Mutating a nanobody against a ribosomal subunit interface protein

Our target is the ribosomal subunit interface protein from Colwellia, or possibly one domain of it: MMVTTTFRHKTQDYQLKSYVNKIVENLTFYTDLINCIQVTFETDSCRKGNAKYGCHISIHLLGKKNIDIKVISNYARDAFDLAFNQLSNRLKNSVRHKKIADHS

Our starting nanobody, numbered sequentially along its chain, is this: QVQLVESGGGLVQAGGTLKLSCAASGSSIIRYEMAWYRQAPGKQRELVASILFDIMIKYADSVKGRFTISKDNAENTLYLRMNSLKPEDTAVYYCKATDLSYPPDVDYWGQGTQVTVSS

Computed backbone of the complex, before any changes:
């Protein structure tokens, strides 16, 4: 599984990038069907003190339609958390949970 | 910083069912790894189940197939549905939230709810 995290129109936020990578890596315990995940952050450049953050998660599933989720929030971390929560709900019904560690 | 309050414990006959709740306040549970732990008298506290975003779920072998962890992000509440209860499930059950943002991980605990399963 390949993971990319991109910050559009902003300097890199390495703490947020590290958090995103930690959370996304947990998907390998859920399924082997994920080919790649792209996480993109953007900001609204026009607002003083009221910036909005966009998080777009694009996931390529082997043999299935891509999933694209975009969320806007007051904080980039919150935008990611909400977007990843929506992705998780979409995956719950689309791919079988990996059971290898608990198979007796 | 999140505050956790467990409820739903009680006395139940073997084979019975209970549903535990853990109400969270101060922060959204979306951002935490949420878990249930239990501690029986004279034993160490042990993991029962954990959930991180609705798809990354783990169970202790002793409860697998009988217990179901779930959460409702809109109500900011974690649940444990316990079926086919056995006397060995008797314990104080604790809710835990773990903030994974920066090492070391930060744990927040509830005060616990007693579950007693009679023969």
């Amino acid at each position: 599984m390949m993971v990319t995290t991109t910050f559009r129109h902003k300097t890199q936020d390495y703490q947020l990038k590290s958090y995103v990578n930690k959370i996304v890596e947990n998907l390998t315990f859920y399924t082997d069907l994920i080919n790649c995940i792209q996480v993109t952050f953007e900001t609204d450049s026009c607002r003083k003190g009221n910036a909005k953050y966009g998080c777009h998660i694009s996931i390529h599933l082997l043999g299935k339609k891509n999933i694209d989720i975009k969320v806007i929030s007051n904080y980039a971390r919150d935008a990611f958390d909400l977007a990843f929560n929506q992705l998780s709900n979409r995956l719950k019904n689309s791919v079988r949970h990996k059971k290898i560690a608990d198979h007796s | 910083q999140v505050q956790l309050v467990e409820s739903g414990g009680g006395l139940v006959q073997a084979g019975g069912t209970l549903k535990l709740s853990c109400a969270a306040s101060g922060s959204s549970i979306i951002r935490y790894e949420m878990a249930w732990y239990r501690q029986a008298p004279g034993k160490q506290r042990e993991l029962v189940a954990s959930i991180l975003f609705d798809i990354m779920i783990k169970y202790a072998d002793s409860v697998k197939g009988r217990f179901t962890i779930s959460k409702d992000n809109a109500e900011n509440t974690l649940y444990l549905r316990m079926n086919s209860l056995k006397p060995e499930d008797t314990a104080v059950y604790y809710c835990k939230a773990t903030d994974l943002s920066y090492p070391p991980d930060v744990d927040y605990w509830g005060q616990g709810t007693q579950v007693t399963v009679s023969s």

The structures and effects we discuss all come from a prediction model, and real binding may differ.

We begin with the starting nanobody as the current lead and make two mutations, I30V and L100R. The binder's I30, in CDR1, rests against the target's D81, while L100, in CDR3, makes a backbone hydrogen bond to the target's K22. With this pair, the binder is predicted to grip the target worse. The model cannot settle on a placement for it. Arginine may be repelled by K22, but the smaller valine could equally be responsible.

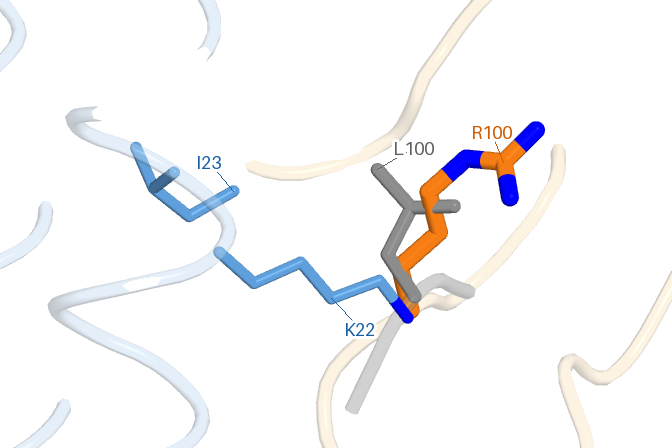
L100R beside the target's K22 and I23, with the old side chain in gray, the new one in orange and target residues in blue. The close-ups each come from a single predicted structure, whose polar contacts are dashed; the text counts only contacts that most of the models share.

Next is L52E, in CDR2, where the binder's leucine lies against I23 on a target helix. Here predicted binding goes down sharply, and no reliable complex emerges. Pressing a carboxylate against a hydrocarbon side chain strips away its water and offers nothing in return, which is the likely problem.

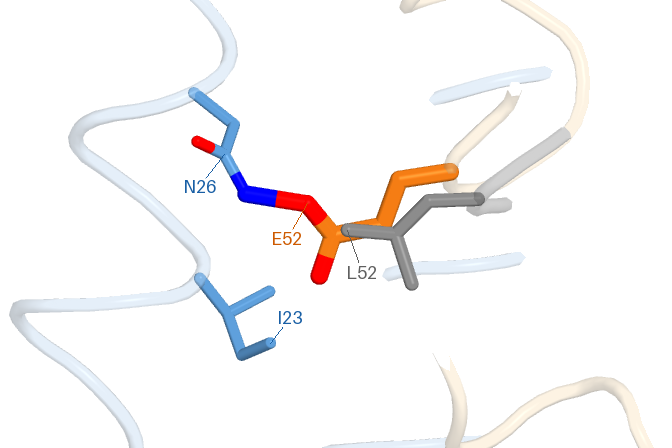
L52E with the target's I23 and N26.

At the same position, L52I replaces the leucine touching the target's I23 with its isomer. This leaves the nanobody a weaker binder in the prediction, though the loss is smaller than with glutamate. Its placement is again uncertain. Isoleucine is just as greasy but branches closer to the backbone, so shape probably matters here along with hydrophobicity.

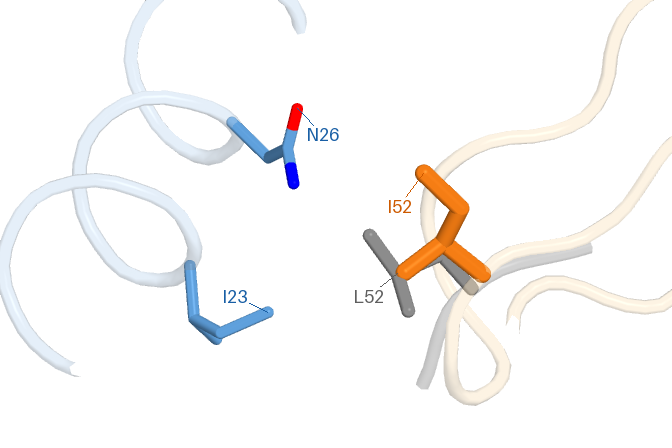
L52I with the target's I23 and N26.

Further along CDR2 we try I55V. The binder's isoleucine nestles among the target's Y30, S88 and K92. Given I55V, the model would expect diminished binding, and it offers no dependable arrangement of the two proteins. Valine is only one carbon smaller, but that may be enough to leave this patch underfilled.

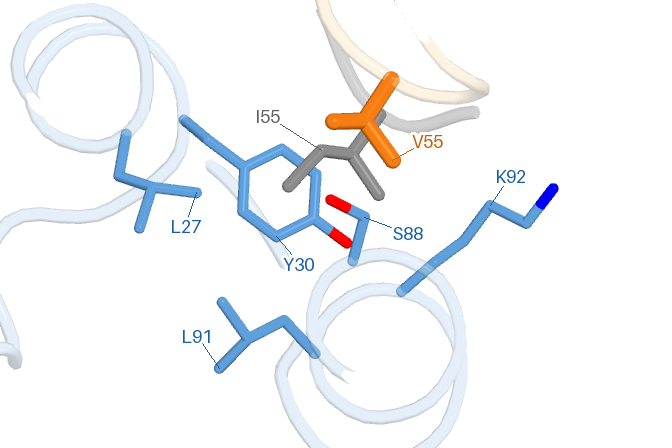
I55V among the target's L27, Y30, S88, L91 and K92.

Now consider V106Y, at a CDR3 position that makes no consistent contact with the target. Versus the current lead, V106Y is predicted to bind about equally well. The tyrosine finds no lasting partner either, and the binder's Y102 slips off the target's Q15. Extra bulk seems to do little where it has nothing to touch, and we do not keep it.

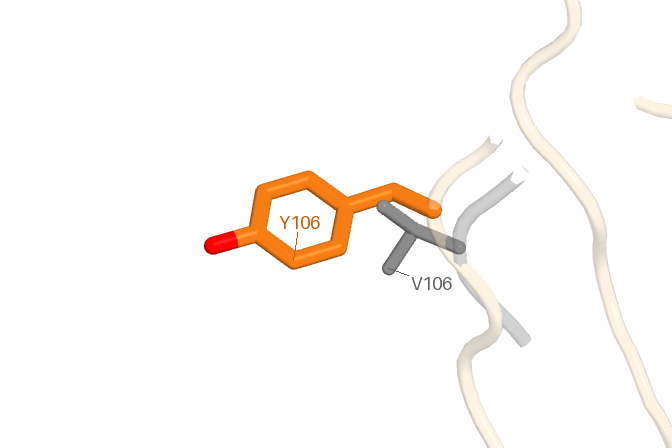
V106Y, with no target residue near enough to be drawn.

The next design combines R31K and L100D. The binder's R31, in CDR1, lies against the target's R77 despite their like charges, and L100 has its backbone bond to the target's K22. This variant loses a great deal of predicted affinity, and the model cannot place it with any certainty. Keeping a positive charge at 31 and offering K22 an acid both look reasonable on paper, and we cannot tell which does the harm.

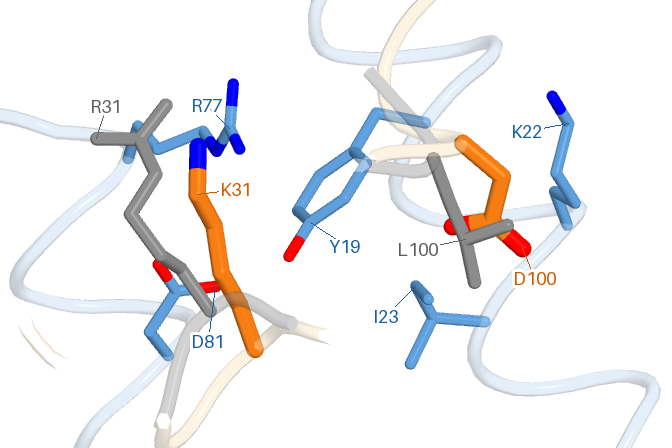
R31K and L100D with the target's Y19, K22, I23, R77 and D81.

Then come I55K and L100V, changing the isoleucine that touches the target's Y30, S88 and K92 and the leucine bonded to its K22. With these mutations, the binder is expected to grip the target far worse. There is no trustworthy structure to inspect. Lysine would bring a charge into a partly greasy patch beside the target's own K92, a plausible penalty, although the valine may contribute too.

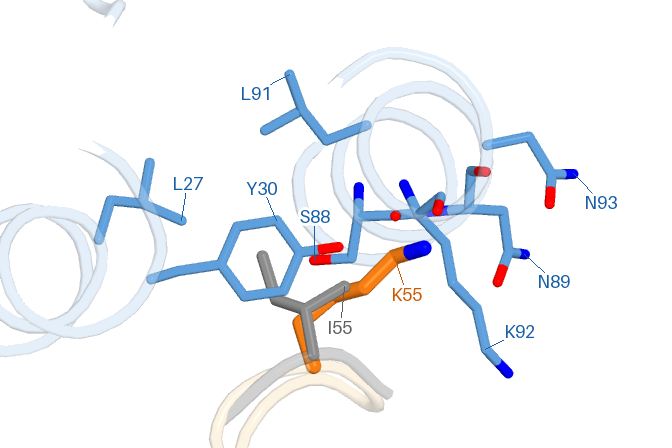
I55K, laid onto the earlier design's pose, near the target's L27, Y30, S88, L91 and K92.

Let us turn to D105S in CDR3, where the binder's aspartate forms a salt bridge with the target's K22. Predicted binding stays put, more or less. The serine holds no regular contact, so the bridge is gone at little apparent cost. Exposed salt bridges often add little, because water serves both charges nearly as well, and that may be so here. The current lead stays.

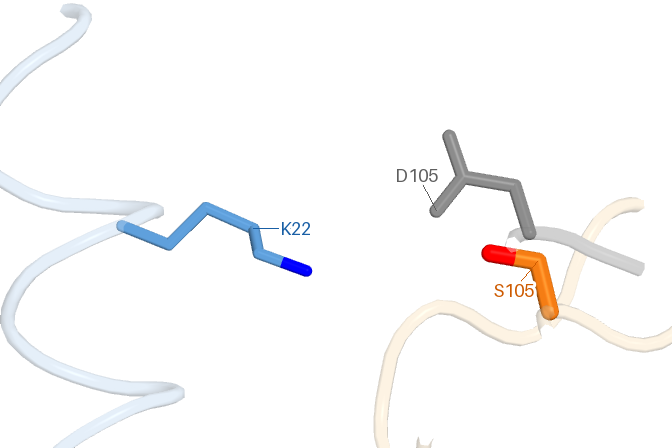
D105S with the target's K22.

Now we pair I55L with S101H. The binder's I55 sits against the target's Y30, S88 and K92, and S101, in CDR3, hydrogen bonds to the target's R77. The pair leaves the nanobody about as good a binder, by prediction. Leucine keeps the isoleucine's partners and adds the target's L91. Histidine lies against the target's Y19 and R77 and hydrogen bonds to Y19 and D81. The binder's I30 and Y102 also pick up contacts, but its L100 loses the backbone bond to K22. Gains and losses may cancel, and neither mutation is carried forward.

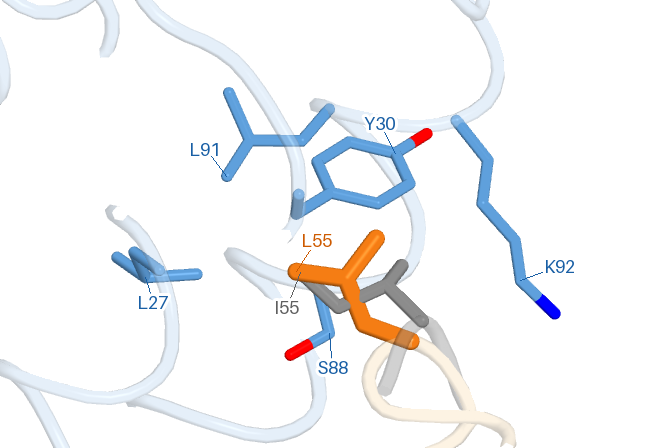
I55L among the target's L27, Y30, S88, L91 and K92.

Next are D54G and S101V. The binder's D54, in CDR2, only brushes the target's N85, N89 and K92, while S101 has its hydrogen bond to the target's R77. Given this pair, the model would expect greatly diminished binding, and it finds no convincing complex. A valine side chain cannot hydrogen bond as serine and histidine can, and glycine may loosen CDR2. Either could explain the drop.

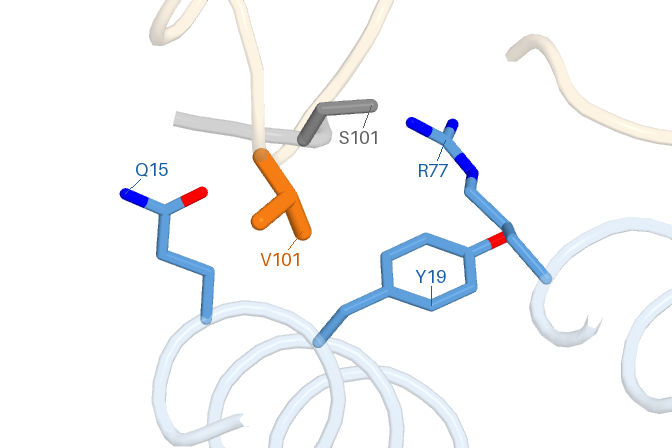
S101V with the target's Q15, Y19 and R77.

We now combine R31L with I55V, altering the arginine beside the target's R77 and the isoleucine against its Y30, S88 and K92. Versus the current lead, this design is predicted to bind far worse, with its position on the target unresolved. The loss exceeds that of I55V alone, which suggests that R31L adds damage. Leucine removes the like-charge pairing, but it probably suits this charged neighborhood poorly.

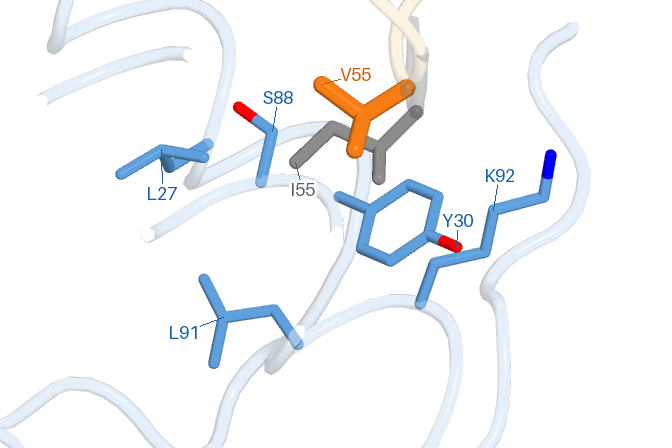
I55V with the target's L27, Y30, S88, L91 and K92.

Another design joins I55V to D105A, changing that same isoleucine and the aspartate that bridges to the target's K22. This variant loses predicted affinity, and its docking is uncertain. The loss is of the same order as with I55V alone. Since serine is tolerated at 105, the shortened side chain at 55 is the likelier cause.

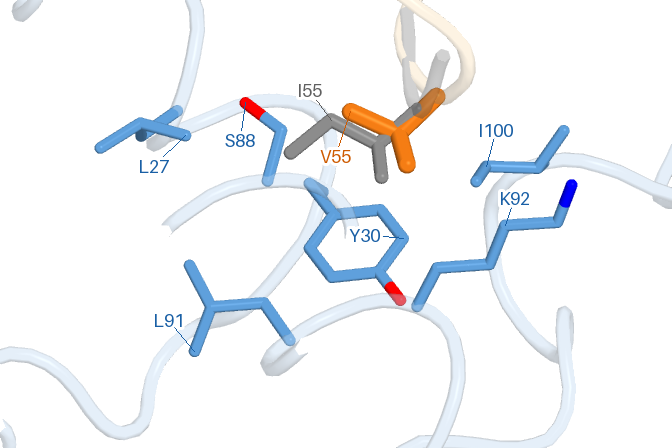
I55V with the target's L27, Y30, S88, L91, K92 and I100.

Now take I29V and L100Y. The binder's I29, in CDR1, has no regular partner on the target, and L100 makes its backbone bond to the target's K22. With these two, the binder is predicted to grip the target better. V29 still makes no lasting contact, but Y100 lies against the target's Y19 and K22. The binder's R31 gains packing and a salt bridge with the target's D81, while its S101 gives up the hydrogen bond to R77. A broad ring can cover both a neighboring aromatic and the hydrocarbon stem of a lysine, so the tyrosine is a plausible source of the gain, though it is not tested alone. This design becomes the current lead, with both mutations carried forward.

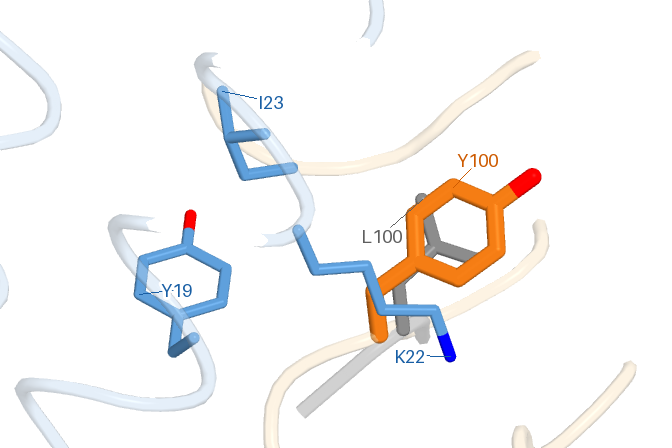
L100Y with the target's Y19, K22 and I23.

On that background we try I30Y and D54Q. The binder's I30 rests on the target's D81, and D54 just grazes the target's N89 and K92. Predicted binding goes down steeply, and the model no longer settles on a complex. A tyrosine may be too bulky against that helix, or the aspartate may help shape CDR2 in a way its slight contacts do not reveal.

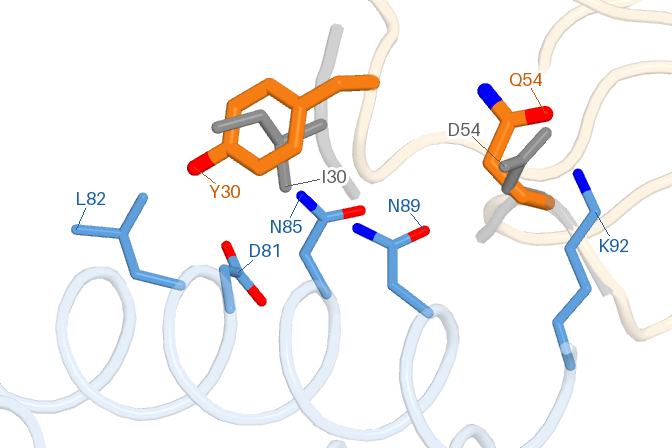
I30Y and D54Q with the target's D81, L82, N85, N89 and K92.

Next come R31N and I55F. In the current lead, the binder's R31 lies along the target's Y19, R77 and D81 and forms salt bridges with D78 and D81. Its I55 touches the target's L27, Y30, S88 and K92. These mutations leave the nanobody a much weaker binder in the prediction, with no secure placement. Asparagine lacks the reach and charge for those bridges, and a rigid phenyl ring may not fit where isoleucine and leucine do.

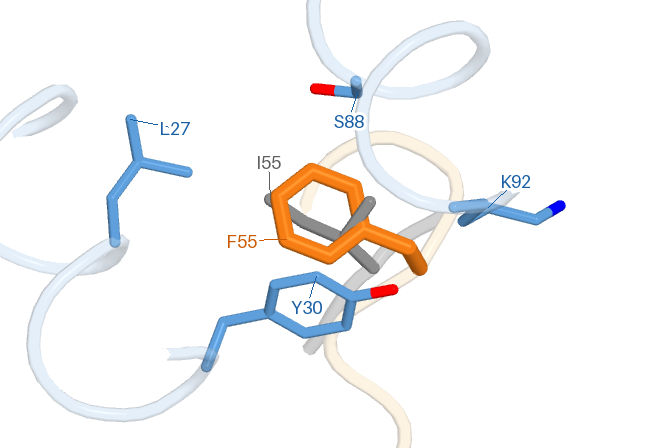
I55F, laid onto the earlier design's pose, with the target's L27, Y30, S88 and K92.

We follow with R31M and Y102A. The binder's R31 bridges to the target's D78 and D81, while Y102, in CDR3, only skims the target's Q15 and R77. Given these mutations, the model would expect severely diminished binding, and it gives no reliable structure. Methionine is long but cannot pair with an acid. Every replacement of R31 so far, even lysine, accompanies a large loss, which points to arginine's broad charged tip, although each comes with a second mutation.

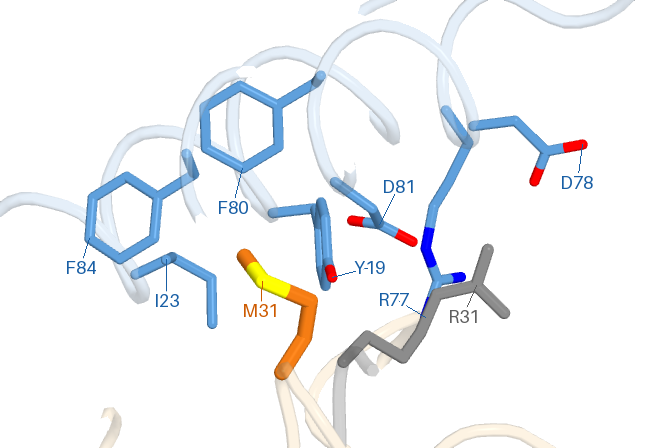
R31M with the target's Y19, I23, R77, D78, F80, D81 and F84.

Staying in CDR3, we make Y102S and P104E. The tyrosine has only its light touch on the target's Q15 and R77, and the proline has no consistent contact. Versus the current lead, this pair is predicted to bind better. S102 merely grazes the target's K22, and E104 finds no steady partner. Elsewhere, the binder's framework residue L47 meets the target's I100, L52 settles against I23, and I55 trades the target's Y30 for V95, while R31 loses its bridge to D78. The mutated residues' own contacts do not explain the gain; perhaps the altered loop lets the nanobody sit differently. We keep both in the new current lead.

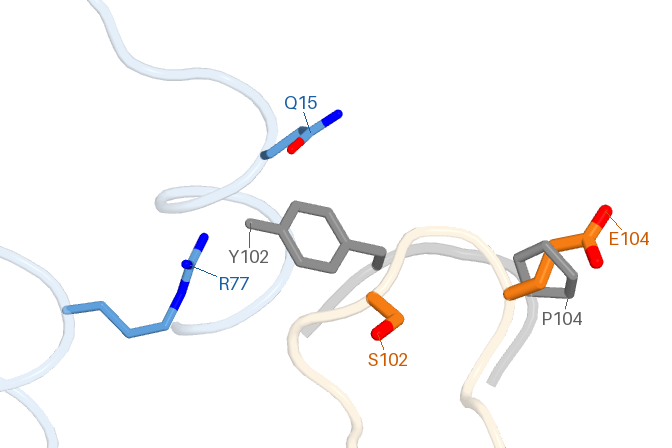
Y102S and P104E with the target's Q15 and R77.

Back in CDR2 we try K58T, where the binder's lysine lies against the target's Y30, K98 and I100. The K58T variant gains predicted affinity. Threonine keeps the packing on K98 and I100 and hydrogen bonds to Y30. In the binder's framework, D61 gains a backbone-to-backbone hydrogen bond with the target's I100, and S62 gains a backbone bond to the target's D102. The binder's I55 also reaches the target's L91. Threonine favors strands and removes a positive charge beside K98, which probably helps the two chains lie closely together. This becomes the current lead.

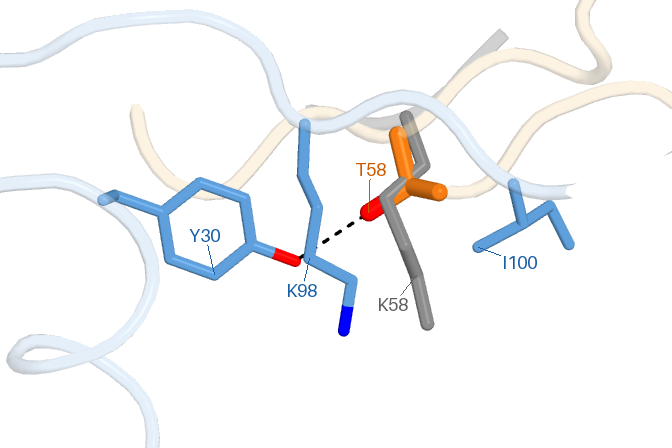
K58T with the target's Y30, K98 and I100.

Next we combine Y59Q and S101D. The binder's Y59, in CDR2, rests on the target's H97 and pairs its backbone with those of K98 and I100. S101 lies against the target's Y19 and R77. With this pair, the binder is predicted to grip the target worse. Q59 keeps the backbone bonds but loses the packing on H97. D101 keeps the serine's neighbors and adds a salt bridge to R77, while the binder's K64 comes close to the target's like-charged K99. The lost ring contact and that repulsion may outweigh the new bridge, and neither mutation is kept.

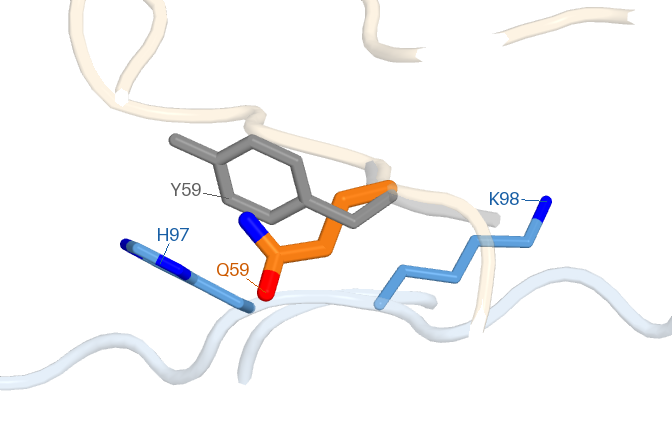
Y59Q with the target's H97 and K98.

The best design overall is therefore the one carrying I29V, K58T, L100Y, Y102S and P104E. It is predicted to bind far better than the starting nanobody, and the model is confident of its interface. Here is its sequence: QVQLVESGGGLVQAGGTLKLSCAASGSSVIRYEMAWYRQAPGKQRELVASILFDIMITYADSVKGRFTISKDNAENTLYLRMNSLKPEDTAVYYCKATDYSSPEDVDYWGQGTQVTVSS

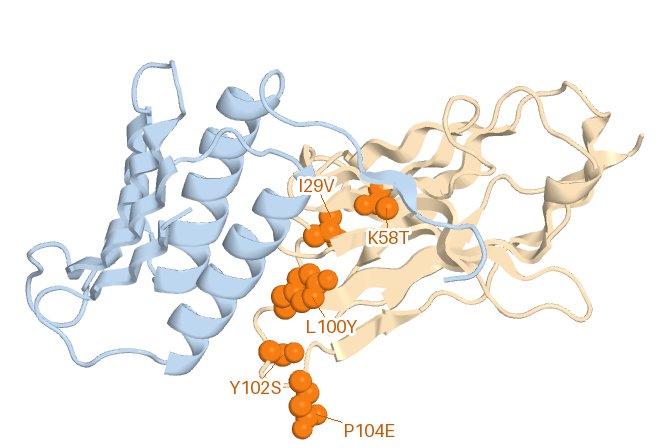
The whole final complex, with the target in pale blue, the binder in pale orange and the side chains that differ from the start as orange spheres.

So what does this target want from a binder? The predictions favor a well-fitted hydrophobic CDR2 against its helices. The binder's L52, F53, I55 and M56 cover a surface that includes the target's I23, L27, Y30, F84 and L91. Leucine is preferred at 52, and isoleucine or leucine at 55, while F53 and M56 are never varied. Beside that patch, the binder's residues 57 to 61 pair backbone to backbone with the target's strand at K98 and I100. Threonine suits 58, and an aromatic ring appears useful at 59, against the target's H97.

Around these, the predictions favor arginine at the binder's position 31, bridging to the target's D78 and D81 in the final complex, and tyrosine at 100, against the target's Y19, K22 and I23. A polar side chain fits at 101, with serine retained. The binder's positions 105 and 106 appear forgiving.

The predictions argue against charge or altered branching at 52 and against shrinking 55. More tentatively, since these mutations come only in pairs, they discourage lysine or phenylalanine at 55, replacing R31, and disturbing I30 or D54. They also give little reason to chase a salt bridge for its own sake, because close packing and backbone pairing seem to count for more on this target.